Client: The target is a YceI-like protein from Formosa sp. Hel3_A1_48: MPAFEEVKATNENVTAILNTTDGTFAALALVKGFRFKNALMEEHFNESYIESNRYPKAIFKGQLLNFDVQNLDKKHILSGRLEMHGKSTSISVETHIIKEDNTMKFNGTFDVSADDFAIEIPKIVRNKVSDTVTISFDFQLIKKGD

The starting design is a 65-residue minibinder: MSETPARREARRQSRANVRELLRRQGYTPEEIEVLFIQADQNPVGPDAELLVAEPGSRVRITFKN

Where do they meet?

Consultant: Mostly along the target's beta strands. Binder strand 1 pairs with target Ala16, Leu18 and Ile142, strand 2 runs between target stretches 7–11 and 134–138, and helix 2 lies over target Ile17 and Ala26. All structures and binding effects here are computed, not measured.

Client: What about L22Y/D47G/E49M? Leu22 in helix 1 contacts target Thr15. In a loop, Asp47 grazes target Thr21, while Glu49 bonds to target Thr20 and forms a salt bridge with Lys143.

Consultant: Predicted binding is improved, making this the incumbent. Tyr22 has no lasting contact, Gly47 remains peripheral, and Met49 keeps the backbone bonds without the bridge. Binder Gly26 and Tyr27 now reach target Lys144, so resettling may help, though no single mutation can be credited.

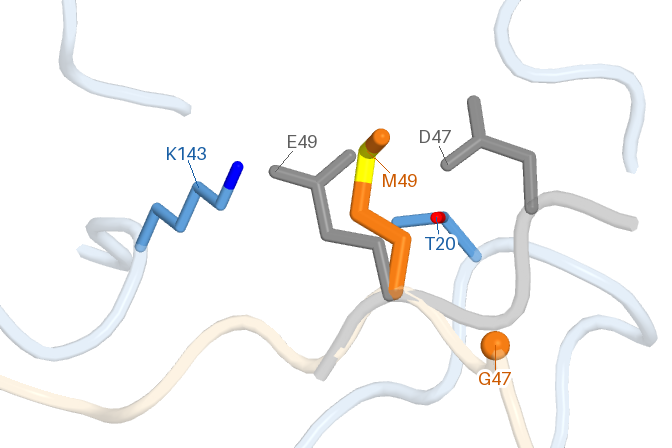
E49M and D47G near target Thr20 and Lys143, with old side chains gray, new ones orange and target residues blue. In every panel, a dashed line is a polar contact in that particular model; the text follows the consensus of the predictions, so the two can differ.

Client: And M49N? Met49 holds target Thr20 through its backbone.

Consultant: Predicted binding is unchanged, so Met49 stays. Asparagine makes the same bonds, suggesting the side chain matters little.

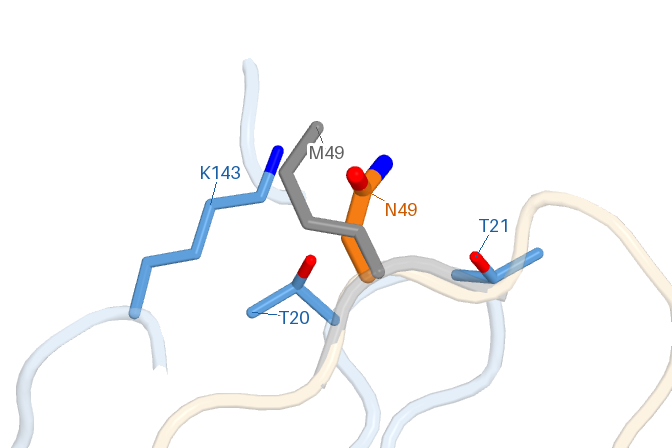
M49N beside target Thr20, Thr21 and Lys143.

Client: Y27R/E31K/E33G? Loop residue Tyr27 rests against target Lys144. In helix 2, Glu31 and Glu33 form salt bridges with target Lys144 and Lys57, respectively.

Consultant: This variant is predicted to bind more weakly. Both bridges disappear, and Arg27 puts positive charge beside target Lys144. These lysines probably prefer acidic neighbors.

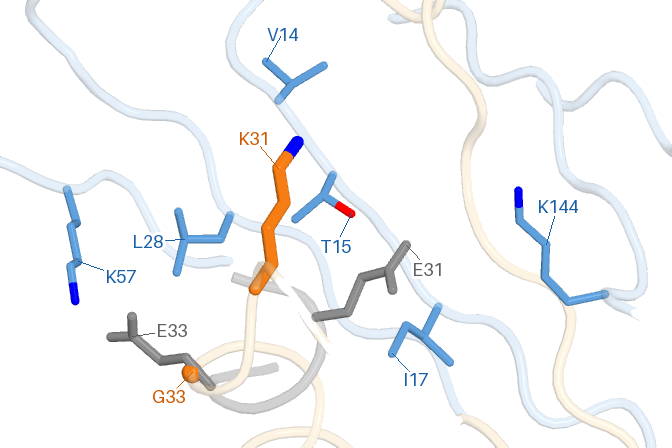
E31K and E33G with target Thr15, Lys57 and Lys144.

Client: Y27S/A53S/I61E? Besides Tyr27, this changes Ala53 in strand 1, paired with target Ala16, and Ile61 in strand 2, against target Ala9, Phe34 and Phe45.

Consultant: The combination is expected to hurt. Ser53 adds a hydrogen bond, but Ser27 loses its contact and Glu61 leaves target Phe45. Placing a charge among hydrophobic groups is a likely cost.

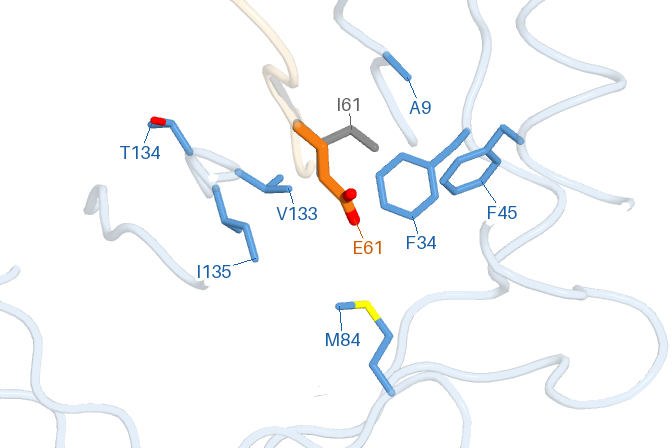
I61E among target Ala9, Phe34 and Phe45.

Client: V34I/A48V/L50I? Val34 in helix 2 covers target Thr15, Ile17 and Ala26, loop residue Ala48 hardly reaches the target, and Leu50 in strand 1 meets target Ile17 and Asn19.

Consultant: Predicted binding is reduced. Ile34 touches more, Val48 stays peripheral, and Ile50 gains a backbone bond to target Lys144 while leaving Ile17. That loss may matter, but the contacts give no clear explanation.

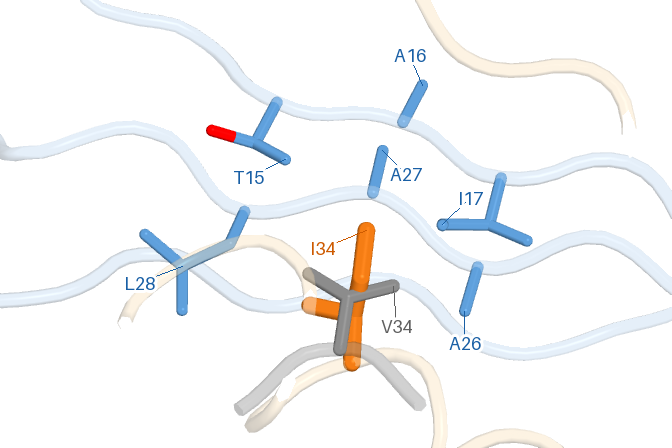
V34I over target Thr15, Ile17 and Ala26.

Client: E31I/Q38Y/I61P? We have Glu31 bridging to target Lys144, Ile61 by target Phe45, and Gln38 in helix 2 bonding to the backbone of target Ile17.

Consultant: Weaker binding is predicted. Tyr38 hydrogen-bonds to target Asn19 and Thr24, but the bridge and the Phe45 contact go. Proline also lacks a backbone NH, which may strain the strand.

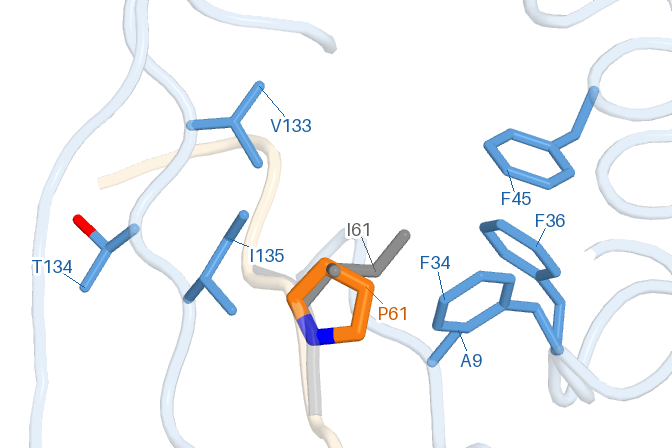
I61P near target Ala9, Phe34 and Phe45.

Client: R58I? Arg58 in strand 2 touches target Thr10 and holds Asp138 by backbone pairing and a salt bridge.

Consultant: Predicted binding stays about level, and Arg58 remains. Isoleucine keeps everything except the bridge, which therefore seems dispensable.

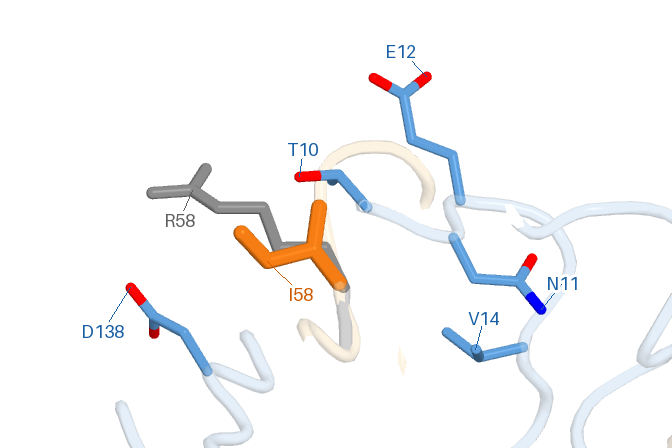
R58I beside target Thr10 and Asp138.

Client: S57V? Ser57, in the loop between the strands, touches target Phe139 and hydrogen-bonds to the backbone of Gln140.

Consultant: This is expected to hurt badly. Valine still meets target Phe139 but has no hydroxyl for that bond. The serine probably anchors the loop, and a branched side chain may also fit poorly.

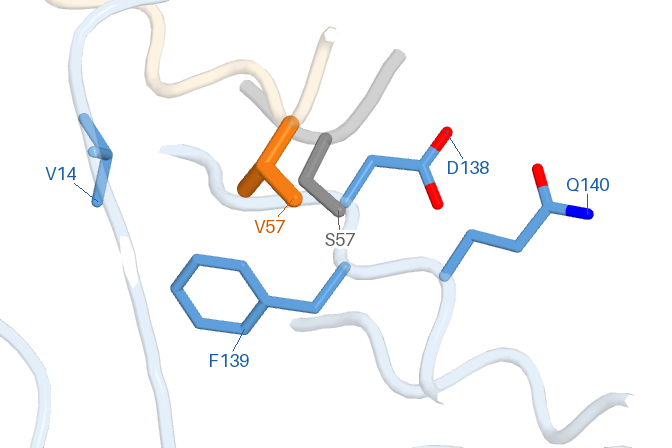
S57V next to target Phe139 and Gln140.

Client: L35M? Leu35 in helix 2 leans on target Ile17.

Consultant: The prediction is weaker binding. Methionine keeps that contact, while others shift: binder Val59, for example, leaves target Phe139. Leucine may seat the helix better, though the cause is unclear.

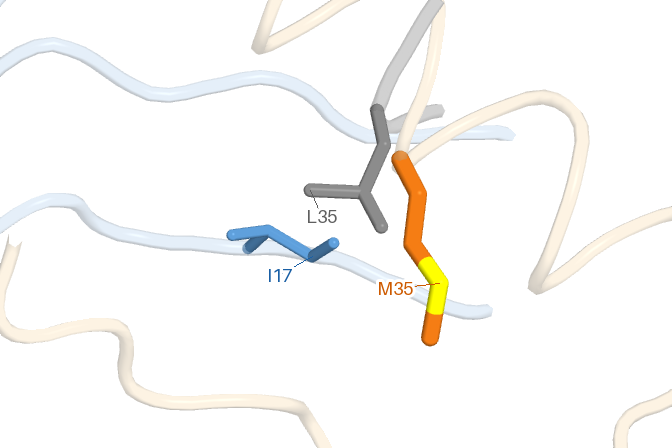
L35M against target Ile17.

Client: E30L/A48L/E54L? Glu30 in helix 2 touches target Thr15, Ala48 is peripheral, and loop residue Glu54 lies along target Gln140 and Ile142.

Consultant: Together they are expected to hurt. Leu30 adds target Val14, Leu28 and Leu30, Leu48 only brushes the target, and Leu54 preserves its contacts. Binder Glu31 and Val59 each lose a contact, which might offset the added packing.

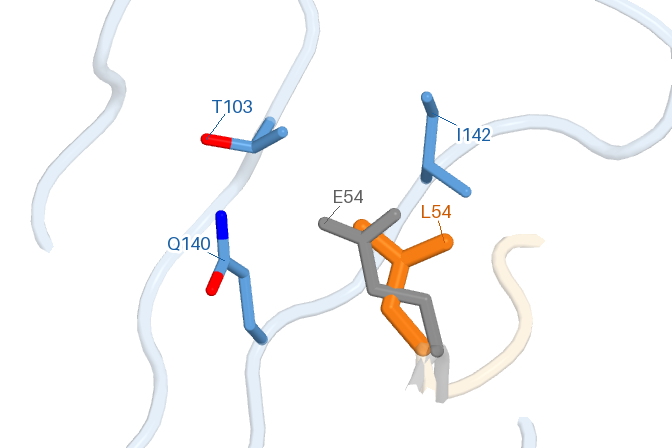
E54L beside target Gln140 and Ile142.

Client: E54P/V59I/I61V? Glu54 pairs with the backbone of target Gln140, Val59 in strand 2 meets target Val14, Phe34 and Phe139, and Ile61 reaches target Phe45.

Consultant: Predicted binding is reduced. Pro54 loses the backbone bond, Ile59 leaves target Phe139, and the shorter Val61 misses target Ala9 and Phe45. Any of these could contribute.

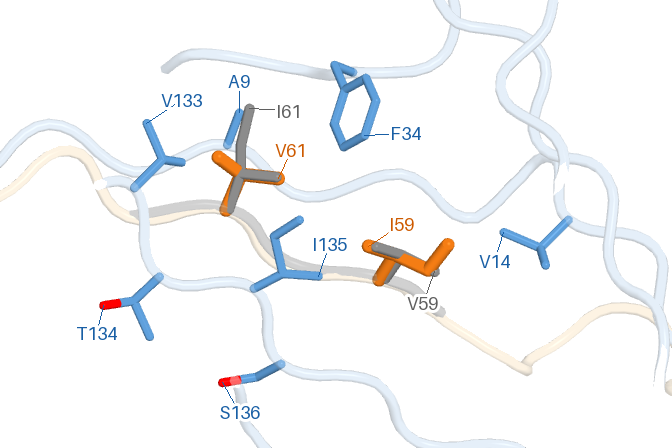
V59I and I61V near target Ala9, Val14 and Phe34.

Client: L35M/L50F/A53D? Leu35 and Leu50 both contact target Ile17, and Ala53 sits against target Ala16.

Consultant: This variant is predicted to bind much more weakly. The binder shifts, with Phe50 taking the pairing to target Leu18 that belonged to Leu51, and Asp53 leaving target Ala16 for a salt bridge with Lys144. Strand 1 appears to slip out of register.

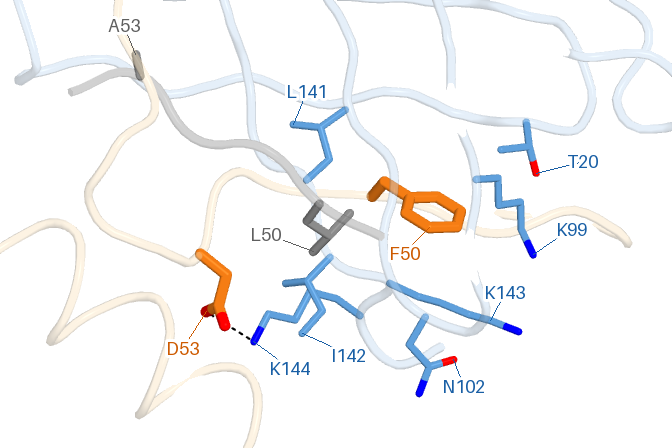
L50F and A53D with target Thr20, Ile142 and Lys144, the old binder laid onto the new pose.

Client: R58T? This is the arginine that touches target Thr10 and bridges to Asp138.

Consultant: No real change is predicted, so the incumbent stands. Threonine retains the Thr10 contact and backbone pairing, again suggesting the charge is optional.

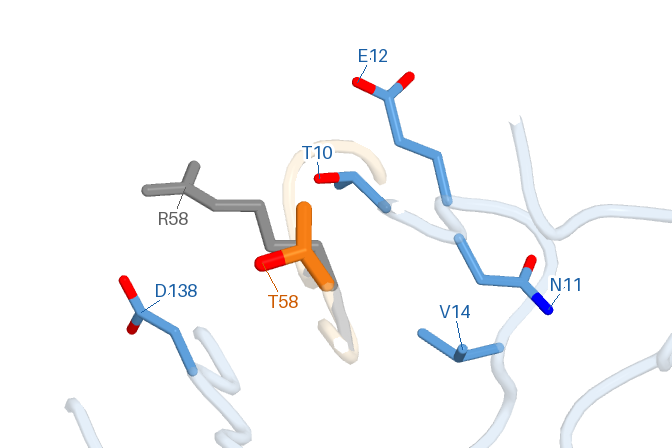
R58T with target Thr10 and Asp138.

Client: L50K/R60K/T62Y? Leu50 covers target Ile17 and Asn19. In strand 2, Arg60 hydrogen-bonds to target Thr10, and Thr62 touches target Glu6 and Lys8.

Consultant: Predicted binding is sharply reduced. Lys50 leaves target Asn19, Lys60 loses the Thr10 bond, and Tyr62 adds packing on target Thr134. Binder Lys64 also loses its pairing with target Thr132. A charge beside Ile17 and a disturbed strand end are both plausible causes.

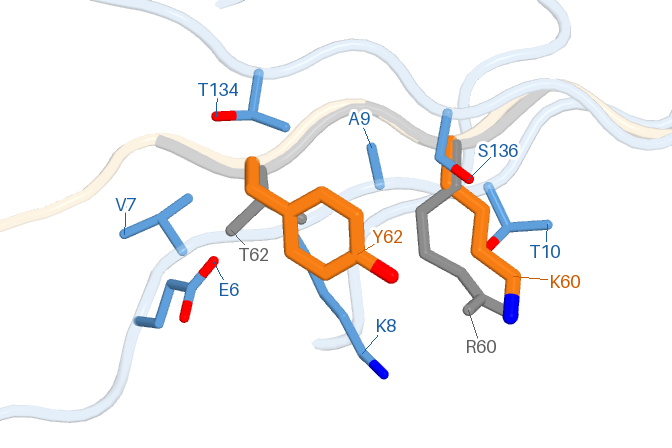
T62Y and R60K near target Lys8, Thr10 and Thr134.

Client: Q38L? Gln38 lies on target Ile17, Thr24 and Ala26, hydrogen-bonding to the Ile17 backbone.

Consultant: This is predicted to bind more tightly and becomes the incumbent. Leucine gives up the bond but adds target Phe25. Binder Ile37 now meets target Ala26, and binder Gln41 engages target Phe25 and Gly62. A nonpolar side chain probably lets helix 2 settle better on this largely hydrophobic patch.

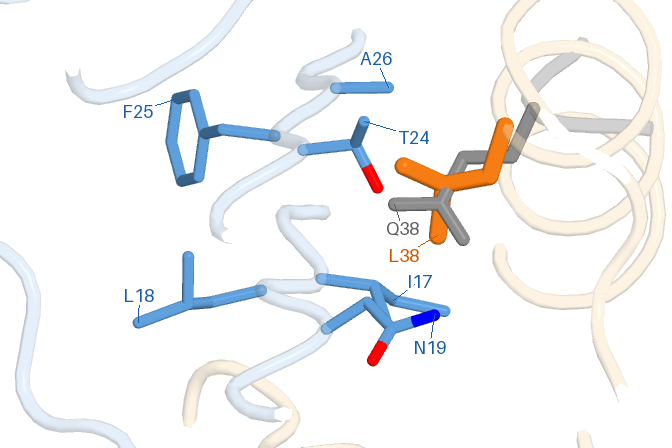
Q38L among target Ile17, Thr24, Phe25 and Ala26.

Client: Y27F/L51E/R58S? Tyr27 touches target Lys144, Arg58 touches target Thr10 and Glu12, and Leu51 in strand 1 nestles among target Thr20, Met104, Leu141, Ile142 and Lys143.

Consultant: The set is expected to hurt greatly. Phe27 loses its contact, Ser58 keeps only backbone pairing, and Glu51 leaves target Met104 while bonding to the Lys143 backbone. Since position 58 tolerates other changes, charge in the hydrophobic site at 51 is the leading suspect.

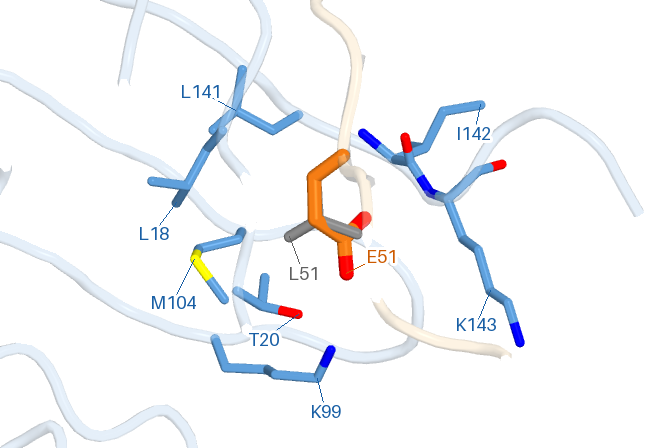
L51E near target Met104, Leu141 and Lys143.

Client: L50K/T62W/K64N? Leu50 meets target Ile17 and Asn19, and Thr62 meets target Glu6 and Lys8. Lys64, in the tail, bridges to target Asp111 and pairs with Ser130 and Thr132.

Consultant: Binding is predicted to weaken. Lys50 again leaves Asn19, Trp62 spreads onto target Thr134 and Ser136, and Asn64 moves to target residues 5–7. Losing the tail's original anchors probably contributes.

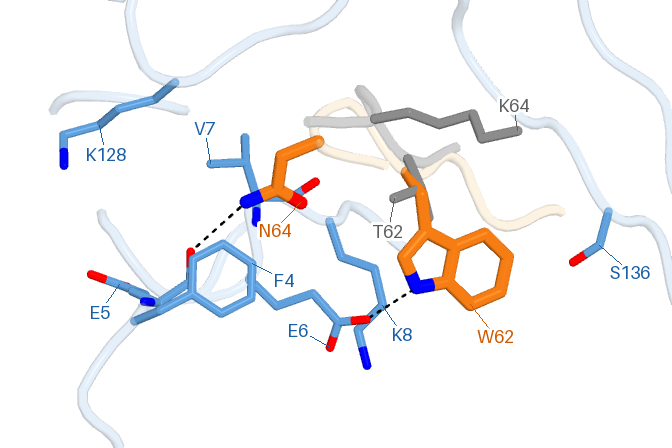
T62W and K64N with target Glu6, Val7, Lys8 and Ser136.

Client: Q41Y? Gln41 in helix 2 hydrogen-bonds to the backbones of target Phe25 and Gly62.

Consultant: Predicted binding is essentially unchanged, and Gln41 is kept. Tyrosine trades those bonds for wider packing that includes target Thr24 and Gln63, apparently an even exchange.

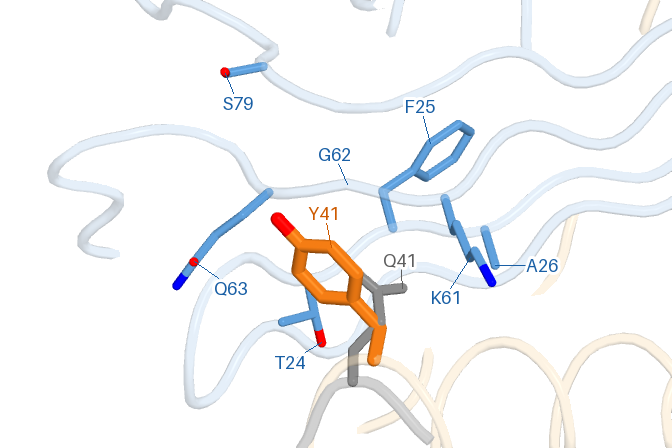
Q41Y near target Thr24, Phe25, Gly62 and Gln63.

Client: L51F/R58V/V59L? Leu51 sits by target Met104 and Leu141, Arg58 by target Thr10 and Glu12, and Val59 by target Val14, Phe34 and Phe139.

Consultant: The predicted effect is about neutral, so the incumbent holds. Phe51 extends to target Lys99 and Thr103, Val58 keeps its contacts, and Leu59 swaps target Phe139 for Phe137. These larger hydrophobic groups at 51 and 59 seem tolerated, although opposing effects could cancel.

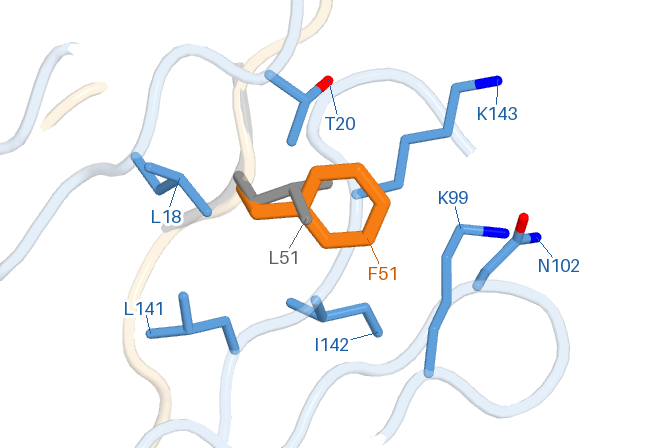
L51F among target Thr20, Lys99, Leu141 and Lys143.

Client: Which design is best overall?

Consultant: The one carrying L22Y/Q38L/D47G/E49M. Its predicted binding is greatly improved over the start, and its interface is modelled with confidence: MSETPARREARRQSRANVRELYRRQGYTPEEIEVLFILADQNPVGPGAMLLVAEPGSRVRITFKN

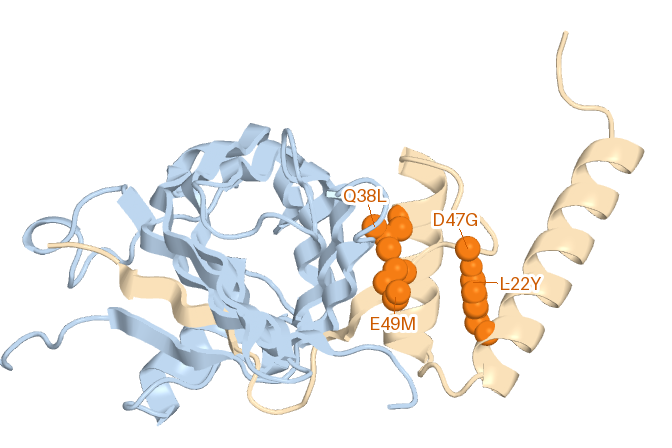
The final complex, with the target pale blue, the binder pale orange and side chains differing from the start as orange spheres.

Client: So what does this target want from a binder?

Consultant: The predictions favor two strands paired in register with the target's, through binder positions 51–54 and 58–64, with Ser57 bonding to the target Gln140 backbone between them. They favor hydrophobic side chains at 51, by target Met104 and Leu141, and at 59 and 61, by target Phe34, with isoleucine at 61 reaching Phe45. Around target Ile17, they favor Val34 and leucines at 35, 38 and 50.

At the edges, the favored design keeps Tyr27 and Glu31 by target Lys144, Glu33 by target Lys57, and Lys64 by target Asp111. Positions 41, 49 and 58 appear permissive.

The predictions argue against valine at 57, methionine at 35, charges at 50, 51 or 61, positive groups near target Lys144, and proline where the backbone must pair. Only the first two rest on single mutations, so the others are less certain. Extra contacts alone do not reliably improve predicted binding.